# Designing a minibinder for a ChrR-like cupin

The target is a ChrR-like cupin domain-containing protein from Streptomyces sp. NRRL WC-3618.

Target sequence: MLSDPGTYEYVEPARFGRERSLLIGRHSGPDGPAAAVMHCLPGAKAPSHLHPGFELIYVLSGELETDGGVYAAGSLLVMPPNSVHAPRSPKGCVGLVVWERPVQVV

Starting binder: RKIYVFHLNIPIEDKIRIKIKYNKDGNSIEVELYNDDGTLELTIDFKNNELEIKIRQTDDDDDDETKEKTIKLSRDDVQ

In silico complex, binder last:
Amino acid sequence: MLSDPGTYEYVEPARFGRERSLLIGRHSGPDGPAAAVMHCLPGAKAPSHLHPGFELIYVLSGELETDGGVYAAGSLLVMPPNSVHAPRSPKGCVGLVVWERPVQVV
Amino acid sequence: RKIYVFHLNIPIEDKIRIKIKYNKDGNSIEVELYNDDGTLELTIDFKNNELEIKIRQTDDDDDDETKEKTIKLSRDDVQ
Repeated sequence: MLSDPGTYEYVEPARFGRERSLLIGRHSGPDGPAAAVMHCLPGAKAPSHLHPGFELIYVLSGELETDGGVYAAGSLLVMPPNSVHAPRSPKGCVGLVVWERPVQVV
Repeated sequence: RKIYVFHLNIPIEDKIRIKIKYNKDGNSIEVELYNDDGTLELTIDFKNNELEIKIRQTDDDDDDETKEKTIKLSRDDVQ
């Protein structure tokens, strides 16, 4: 399989409630795995959501905040299936986000 | 709600390149992160209900420069 460096805009619908951030990446279908670069402006936040499968966030720059703390560039977070979080980024950040299954707002 | 946190000593530059690969059945994805010089630093692979993370390890560079750490998490093991 040839590598596909292509990216295309992946913007979560407004009803998801993500604020001040944009995901640019690829997906294989509405229920399949995906990967994106997440660009968070200062003050970005996402609603509380459940991960039906694994999700990874690799912080490339800036900081990501969760209940577990503040994670700066170099942090790799792995959210296992059935985990819930509501991440935010008061200072902004850029991260690589990879997930097995789309999340569910809770 | 346990999450796993790893701290990687990979120098991240603005000019990194990310490759995203799917298998044809849509059940697995591989993501590769490359440094500006083309070095593969991080591989993330979802297959066979396993998450596999491969991390290029940089030591104090007096003996080995190509070590690799592998982390494997299965869906069954994380319940």

All structures and binding effects here are computed, not measured.

## R1G + L33M + F46L

In the starting binder, our first parent, R1 grazes target S83, L33 meets target Y58, and F46 lies against target F54, L56, V98, W99 and E100. Is this variant predicted to bind worse?

Result: No, it is about equivalent, and the parent stays. G1 has no stable contact and L46 keeps only target W99 and E100, but M33 adds target L60 and L96. Gains and losses may cancel.

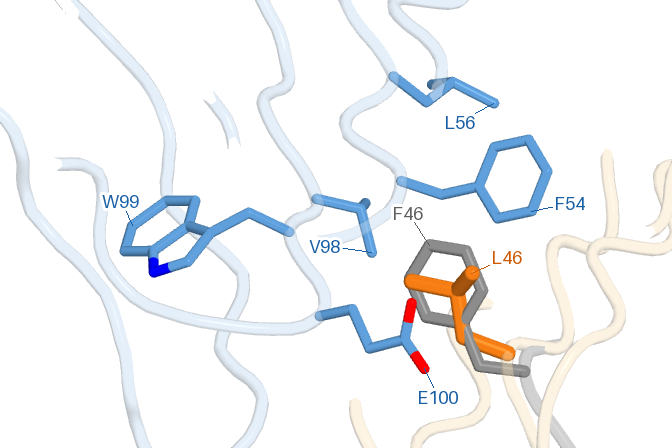
F46L beside target F54, L56, V98, W99 and E100, with the old side chain gray, the new one orange and target residues blue. Only one of the repeated predictions is pictured each time, with dashes for its possible hydrogen bonds; some don't hold up in repeat predictions, and the text doesn't count them.

## F46L + N49G + L73Y

Binder F46 covers the patch around target V98, loop residue N49 has no lasting contact, and L73 touches target F54. Is predicted affinity left intact?

Result: It actually increases, and this becomes the parent. L46 keeps all its partners except target L56, G49 makes a backbone hydrogen bond to target E100, and Y73 spans target F54 and V78. Glycine's flexibility and tyrosine's broad ring may both help, though neither is tested alone.

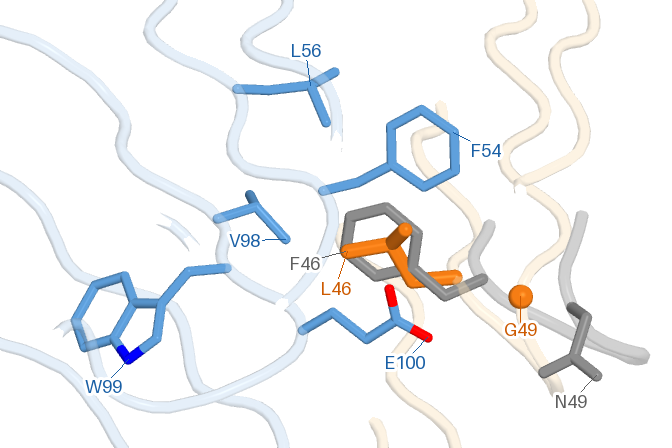
F46L and N49G near target F54, V98, W99 and E100.

## I16L + V31F + L51F

Binder I16 touches target L60, V31 meets target L96 and V98, and L51 meets target F54 and L56. Is the predicted effect beneficial, detrimental or neutral?

Result: Strongly detrimental. No reliable binding arrangement emerges, so contacts cannot explain it. The added rings may overcrowd the binder's strands.

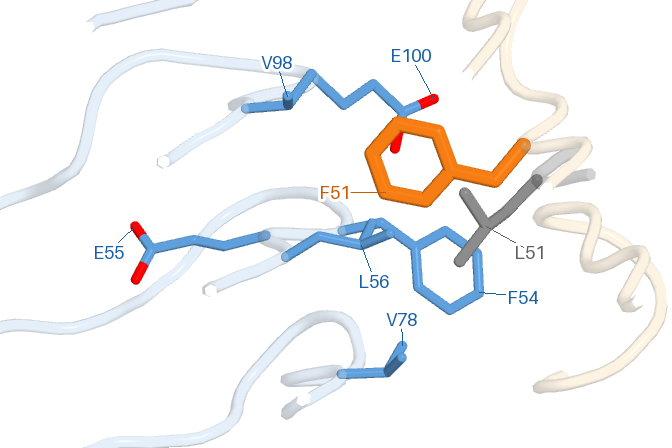
L51F amid target F54, L56, V78 and V98.

## H7N + I10W + L33F

Binder H7 rests against target G74, I10 brushes target Y58, and L33 sits on that same tyrosine. Do the predictions make this variant worth pursuing?

Result: No, it is expected to bind worse. F33 adds target L60, but neither N7 nor W10 holds a contact. Extra bulk apparently fails to offset the loosening near the first strand.

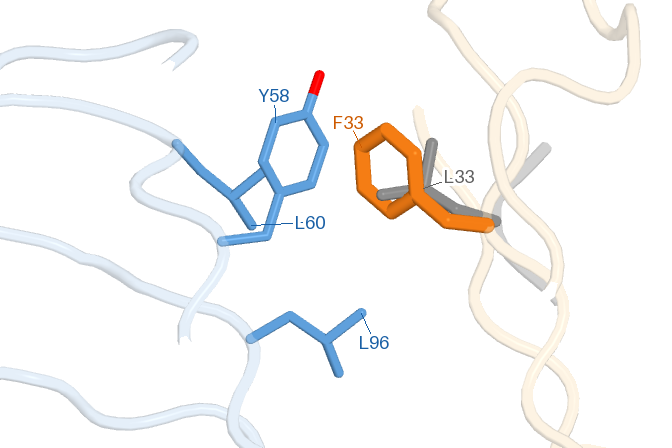
L33F beside target Y58, L60 and L96.

## R1Y + I20S + L42G

Binder R1 touches target S83, I20 lies against target R26 and A35, and L42 meets target Y58. Is this predicted to be a stronger binder?

Result: No, a much weaker one. Y1 hydrogen-bonds to the backbone of target V84 and S20 makes a backbone hydrogen bond to target D4, but G42 loses target Y58. The new bonds probably cannot replace the hydrophobic side chains removed.

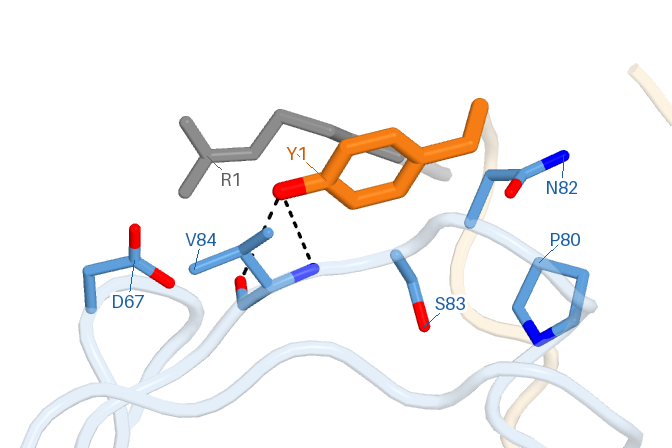
R1Y near target N82, S83 and V84.

## Y4V + I20Q + I44F

Binder Y4 pairs backbones with target V78, also touching P80. I20 meets target R26 and A35, and I44 target L56 and V98. Is predicted binding worse?

Result: Yes, worse. V4 loses the backbone bond, Q20 hydrogen-bonds to target R26 but leaves A35, and F44 trades target V98 for L76 and L96. Weaker pairing between binder and target strands is one plausible cause.

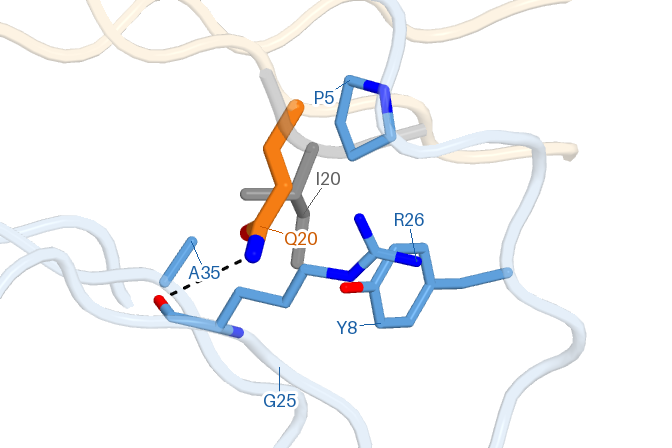
I20Q near target R26 and A35.

## Y4Q + L8M + L33Q

Binder Y4 and L8 make backbone hydrogen bonds to target V78 and G74, respectively. L8 also touches target L76 and, like L33, target Y58. Does predicted affinity survive?

Result: No, it drops. Both backbone bonds disappear and M8 keeps only target L76, while Q33 still meets target Y58. The first strand seems to loosen at both ends.

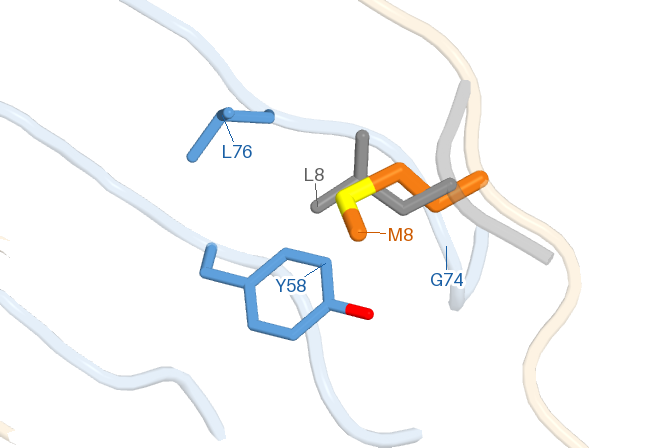
L8M beside target Y58, G74 and L76.

## Y4H + F6A + V31T

Binder Y4 and F6 pair with target V78 and L76, respectively, while V31 touches target L96 and V98. Which label fits the prediction: beneficial, detrimental or neutral?

Result: Detrimental. H4 and A6 lose stable contact, and T31 keeps only target L96. Although the lost hydrogen bonds belong to the backbone, the side chains likely help hold it in place.

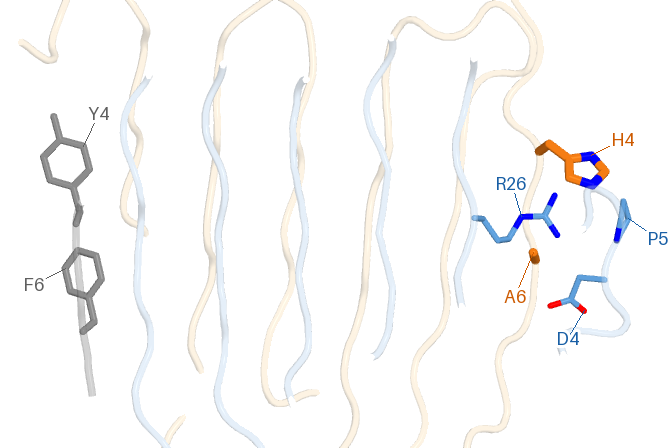
Y4H and F6A with target D4, P5 and R26, the old binder superimposed on the new pose.

## Y4W + L8Q + I53V

Binder Y4 and L8 fasten the first strand to target V78 and G74, and I53 touches target L56 and L76. Is this worth pursuing for predicted binding?

Result: No, it is modelled as binding worse. W4 and Q8 both disengage, and V53 only skims its partners. Tryptophan may be too large here, and glutamine too polar for leucine's place.

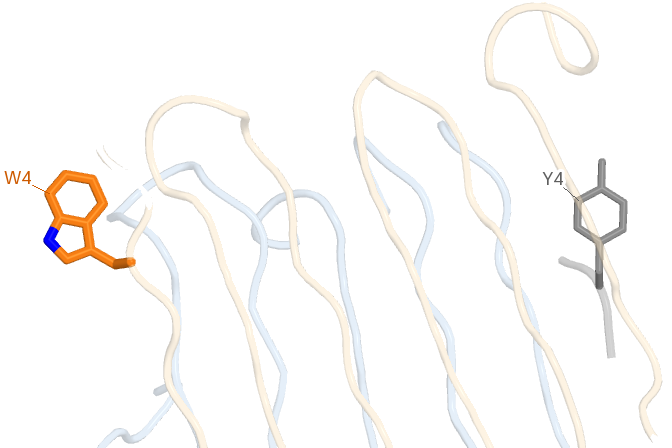
Y4W, with the old binder superimposed on the new pose and no target residue near enough to draw.

## I18L + Y22R + R75K

Binder I18 touches target L96. Y22 meets target S3, R26 and S28 and hydrogen-bonds to target D4. R75 touches target P81 and forms a salt bridge with target E100. Is predicted binding stronger?

Result: No, about the same, so the parent stays. L18 keeps target L96 and adds L2, R22 only brushes the target's H27–P33 stretch, and K75 loses the salt bridge. The lost polar bonds appear dispensable, perhaps because water competes for them.

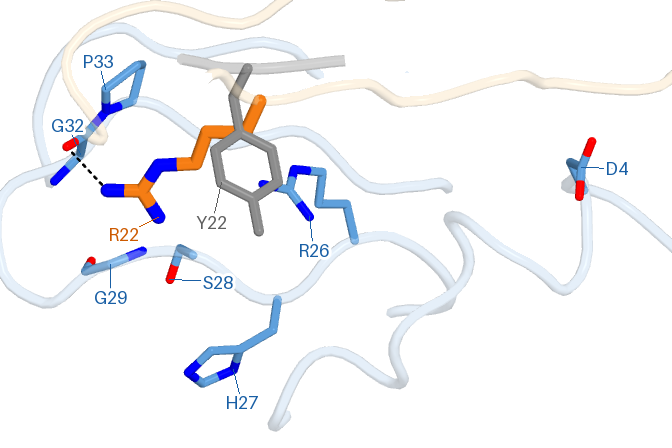
Y22R near target D4, R26, H27, S28 and P33.

## I18N + I53V + R75M

Binder I18 meets target L96, I53 target L56 and L76, and R75 target P81 and E100. Is this variant expected to bind worse?

Result: Yes, far worse, with no trustworthy placement on the target. Since the salt bridge seemed expendable, polar N18 facing a leucine is a reasonable suspect, though unproven.

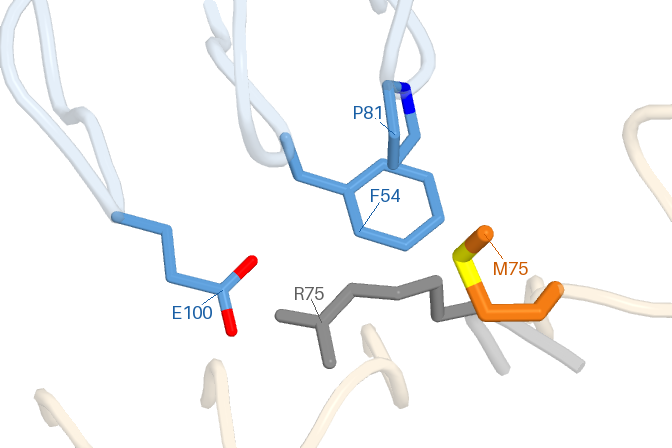
R75M near target F54, P81 and E100.

## R1G + Y4F + I53V

Binder R1 touches target S83, Y4 target V78 and P80, and I53 target L56 and L76. Is predicted affinity preserved?

Result: Yes, it is essentially intact, and the parent stays. G1 and V53 make only faint contact, but F4 keeps the backbone bond and both partners. Position 4 seems to need the six-membered ring rather than the hydroxyl. I53V, tolerated here, probably does not explain the earlier losses by itself.

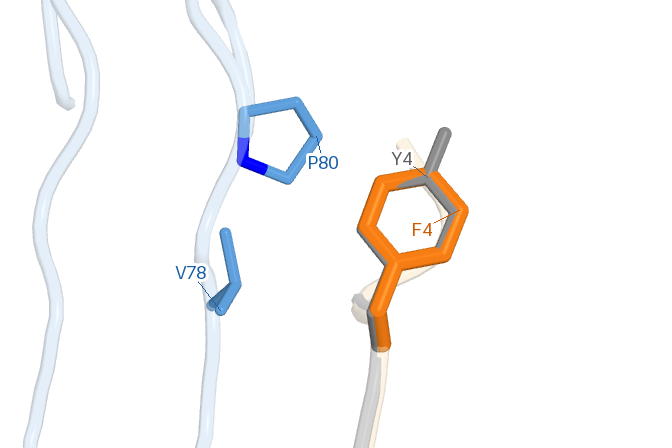
Y4F against target V78 and P80.

## K19F + L46N + Q79M

Binder K19 grazes target Y8, L46 covers target F54, V98, W99 and E100, and Q79 has no stable partner. Is the expected effect beneficial, detrimental or neutral?

Result: Severely detrimental. The binder shifts, N46 keeps only target E100, F19 holds nothing and M79 skims target N82. Asparagine likely suits the largely hydrophobic patch at position 46 poorly.

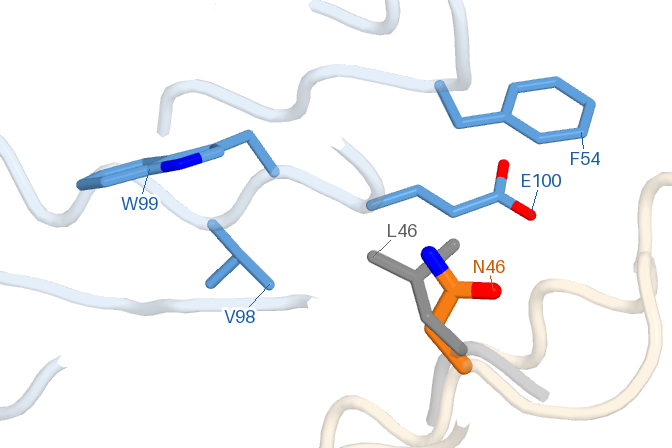
L46N beside target F54, V98, W99 and E100.

## V5I + L51D + V78K

Binder V5 meets target Y71 and L77. Binder L51 and V78 both touch target F54, and L51 also target L56. Do the predictions favor pursuing this variant?

Result: No, predicted binding is far worse. The binder moves, I5 and K78 lose contact, and D51 hardly reaches target F54. Placing charges against a hydrophobic surface is probably costly.

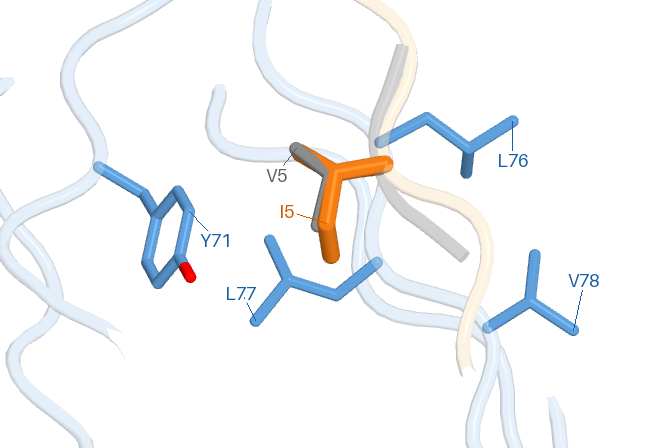
V5I near target Y71, L76, L77 and V78.

## F6L + I18M + L46I

Binder F6 pairs with target L76, I18 touches target L96, and L46 covers target F54 and V98–E100. Is this modelled as a stronger binder?

Result: No, a weaker one. The binder repositions, and although M18 adds target V37, L6 disengages and I46 keeps only target E100. Every replacement is hydrophobic, so shape probably matters too.

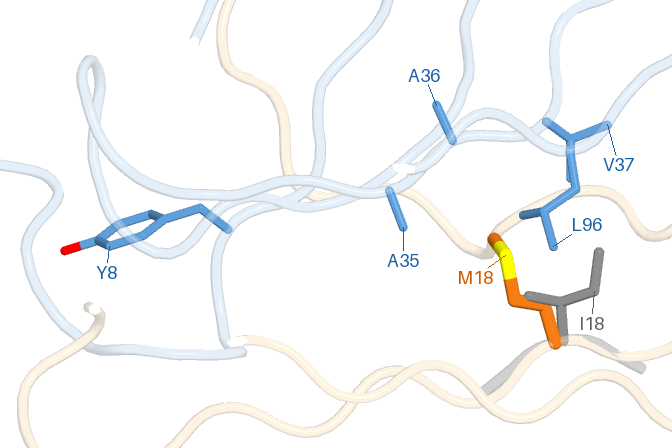
I18M near target Y8, V37 and L96.

## R1G + F6H + D25K

Binder R1 touches target S83, F6 lies against target L76 and bonds to its backbone, and D25 has no lasting contact. Is predicted binding worse?

Result: No, it is better, and this becomes the parent. H6 preserves both interactions with target L76, suggesting that a flat ring works where alanine and leucine do not. G1 only grazes target S83, K25 has no stable partner, and binder L51 gains target V78. These modest changes do not clearly explain the improvement.

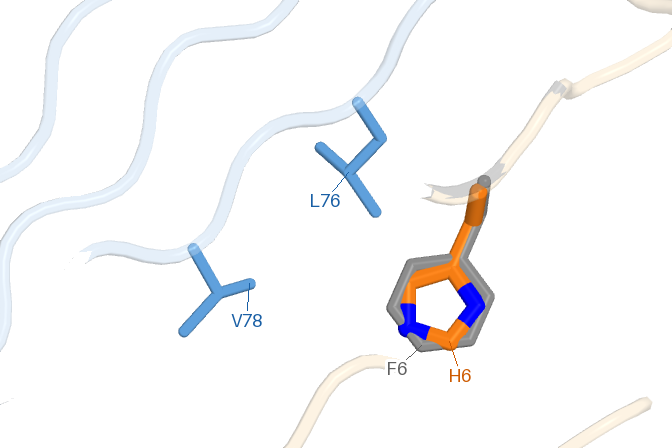
F6H beside target L76 and V78.

## I12G + R17Q + L46I

Binder I12 touches target L60, R17 has no stable partner, and L46 covers target F54 and V98–E100. Does predicted affinity hold up?

Result: No, it falls. G12 and binder I16 both lose target L60, Q17 stays unengaged, and I46 loses target F54. Both variants with I46 miss that ring, hinting that branching near the backbone fits poorly here.

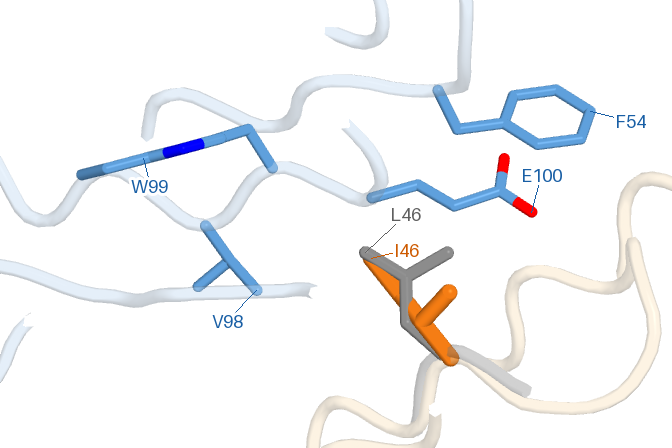
L46I beside target F54, V98, W99 and E100.

## G26V + I29E + R75L

Binder G26 brushes target S28, G32 and P33. I29 lies along target P33–A35, and R75 touches target P81 and bridges to target E100. Is the prediction beneficial, detrimental or neutral?

Result: Neutral, and the parent stays. E29 keeps its neighbors, hydrogen-bonds to the backbone of target A35 and forms a salt bridge with target R26. L75 gives up its bridge but gains target F54, while V26 disengages. Charge is probably tolerated at position 29 because it finds a partner.

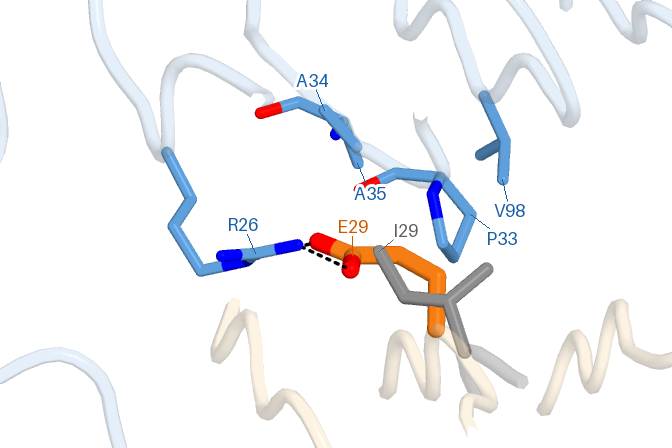
I29E among target R26, P33, A34, A35 and V98.

## The final design

The best design combines F46L + N49G + L73Y with R1G + F6H + D25K. It is predicted to bind far better than the start, with a confidently modelled interface.

Final binder: GKIYVHHLNIPIEDKIRIKIKYNKKGNSIEVELYNDDGTLELTIDLKNGELEIKIRQTDDDDDDETKEKTIKYSRDDVQ

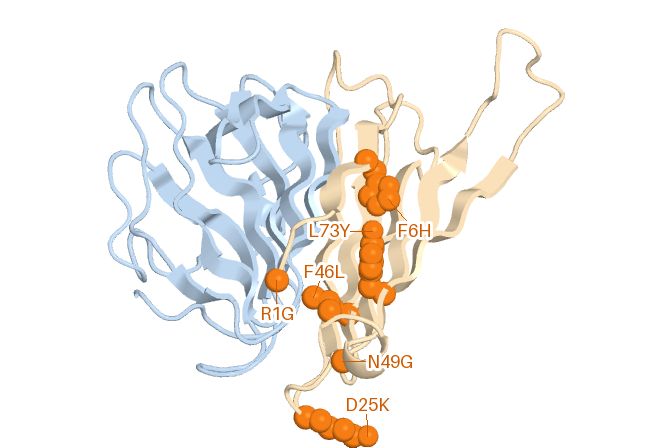
The final complex, with the target pale blue, the binder pale orange and side chains that differ from the start as orange spheres.

## What this target wants

Because mutations come in groups, these preferences are inferences. The predictions favor a first strand whose positions 4, 6 and 8 pair with the backbones of target V78, L76 and G74. They prefer tyrosine or phenylalanine at 4, histidine or phenylalanine at 6, and leucine at 8.

They also favor medium-sized hydrophobic side chains across the binder's sheet: I18 and V31 at target L96, I20 at target A35, L33 and L42 at target Y58, and I44, L51 and I53 at target L56. Binder I12 and I16 cover target L60. Around target F54 and E100, the preferred combination is binder L46, G49 and Y73.

Binder positions 1, 22, 29 and 75 appear more forgiving. The predictions argue against putting polar or charged residues on the hydrophobic patches without a partner, cutting contacting side chains down to glycine or alanine, adding bulky rings at 31, 44 or 51, and using isoleucine at 46.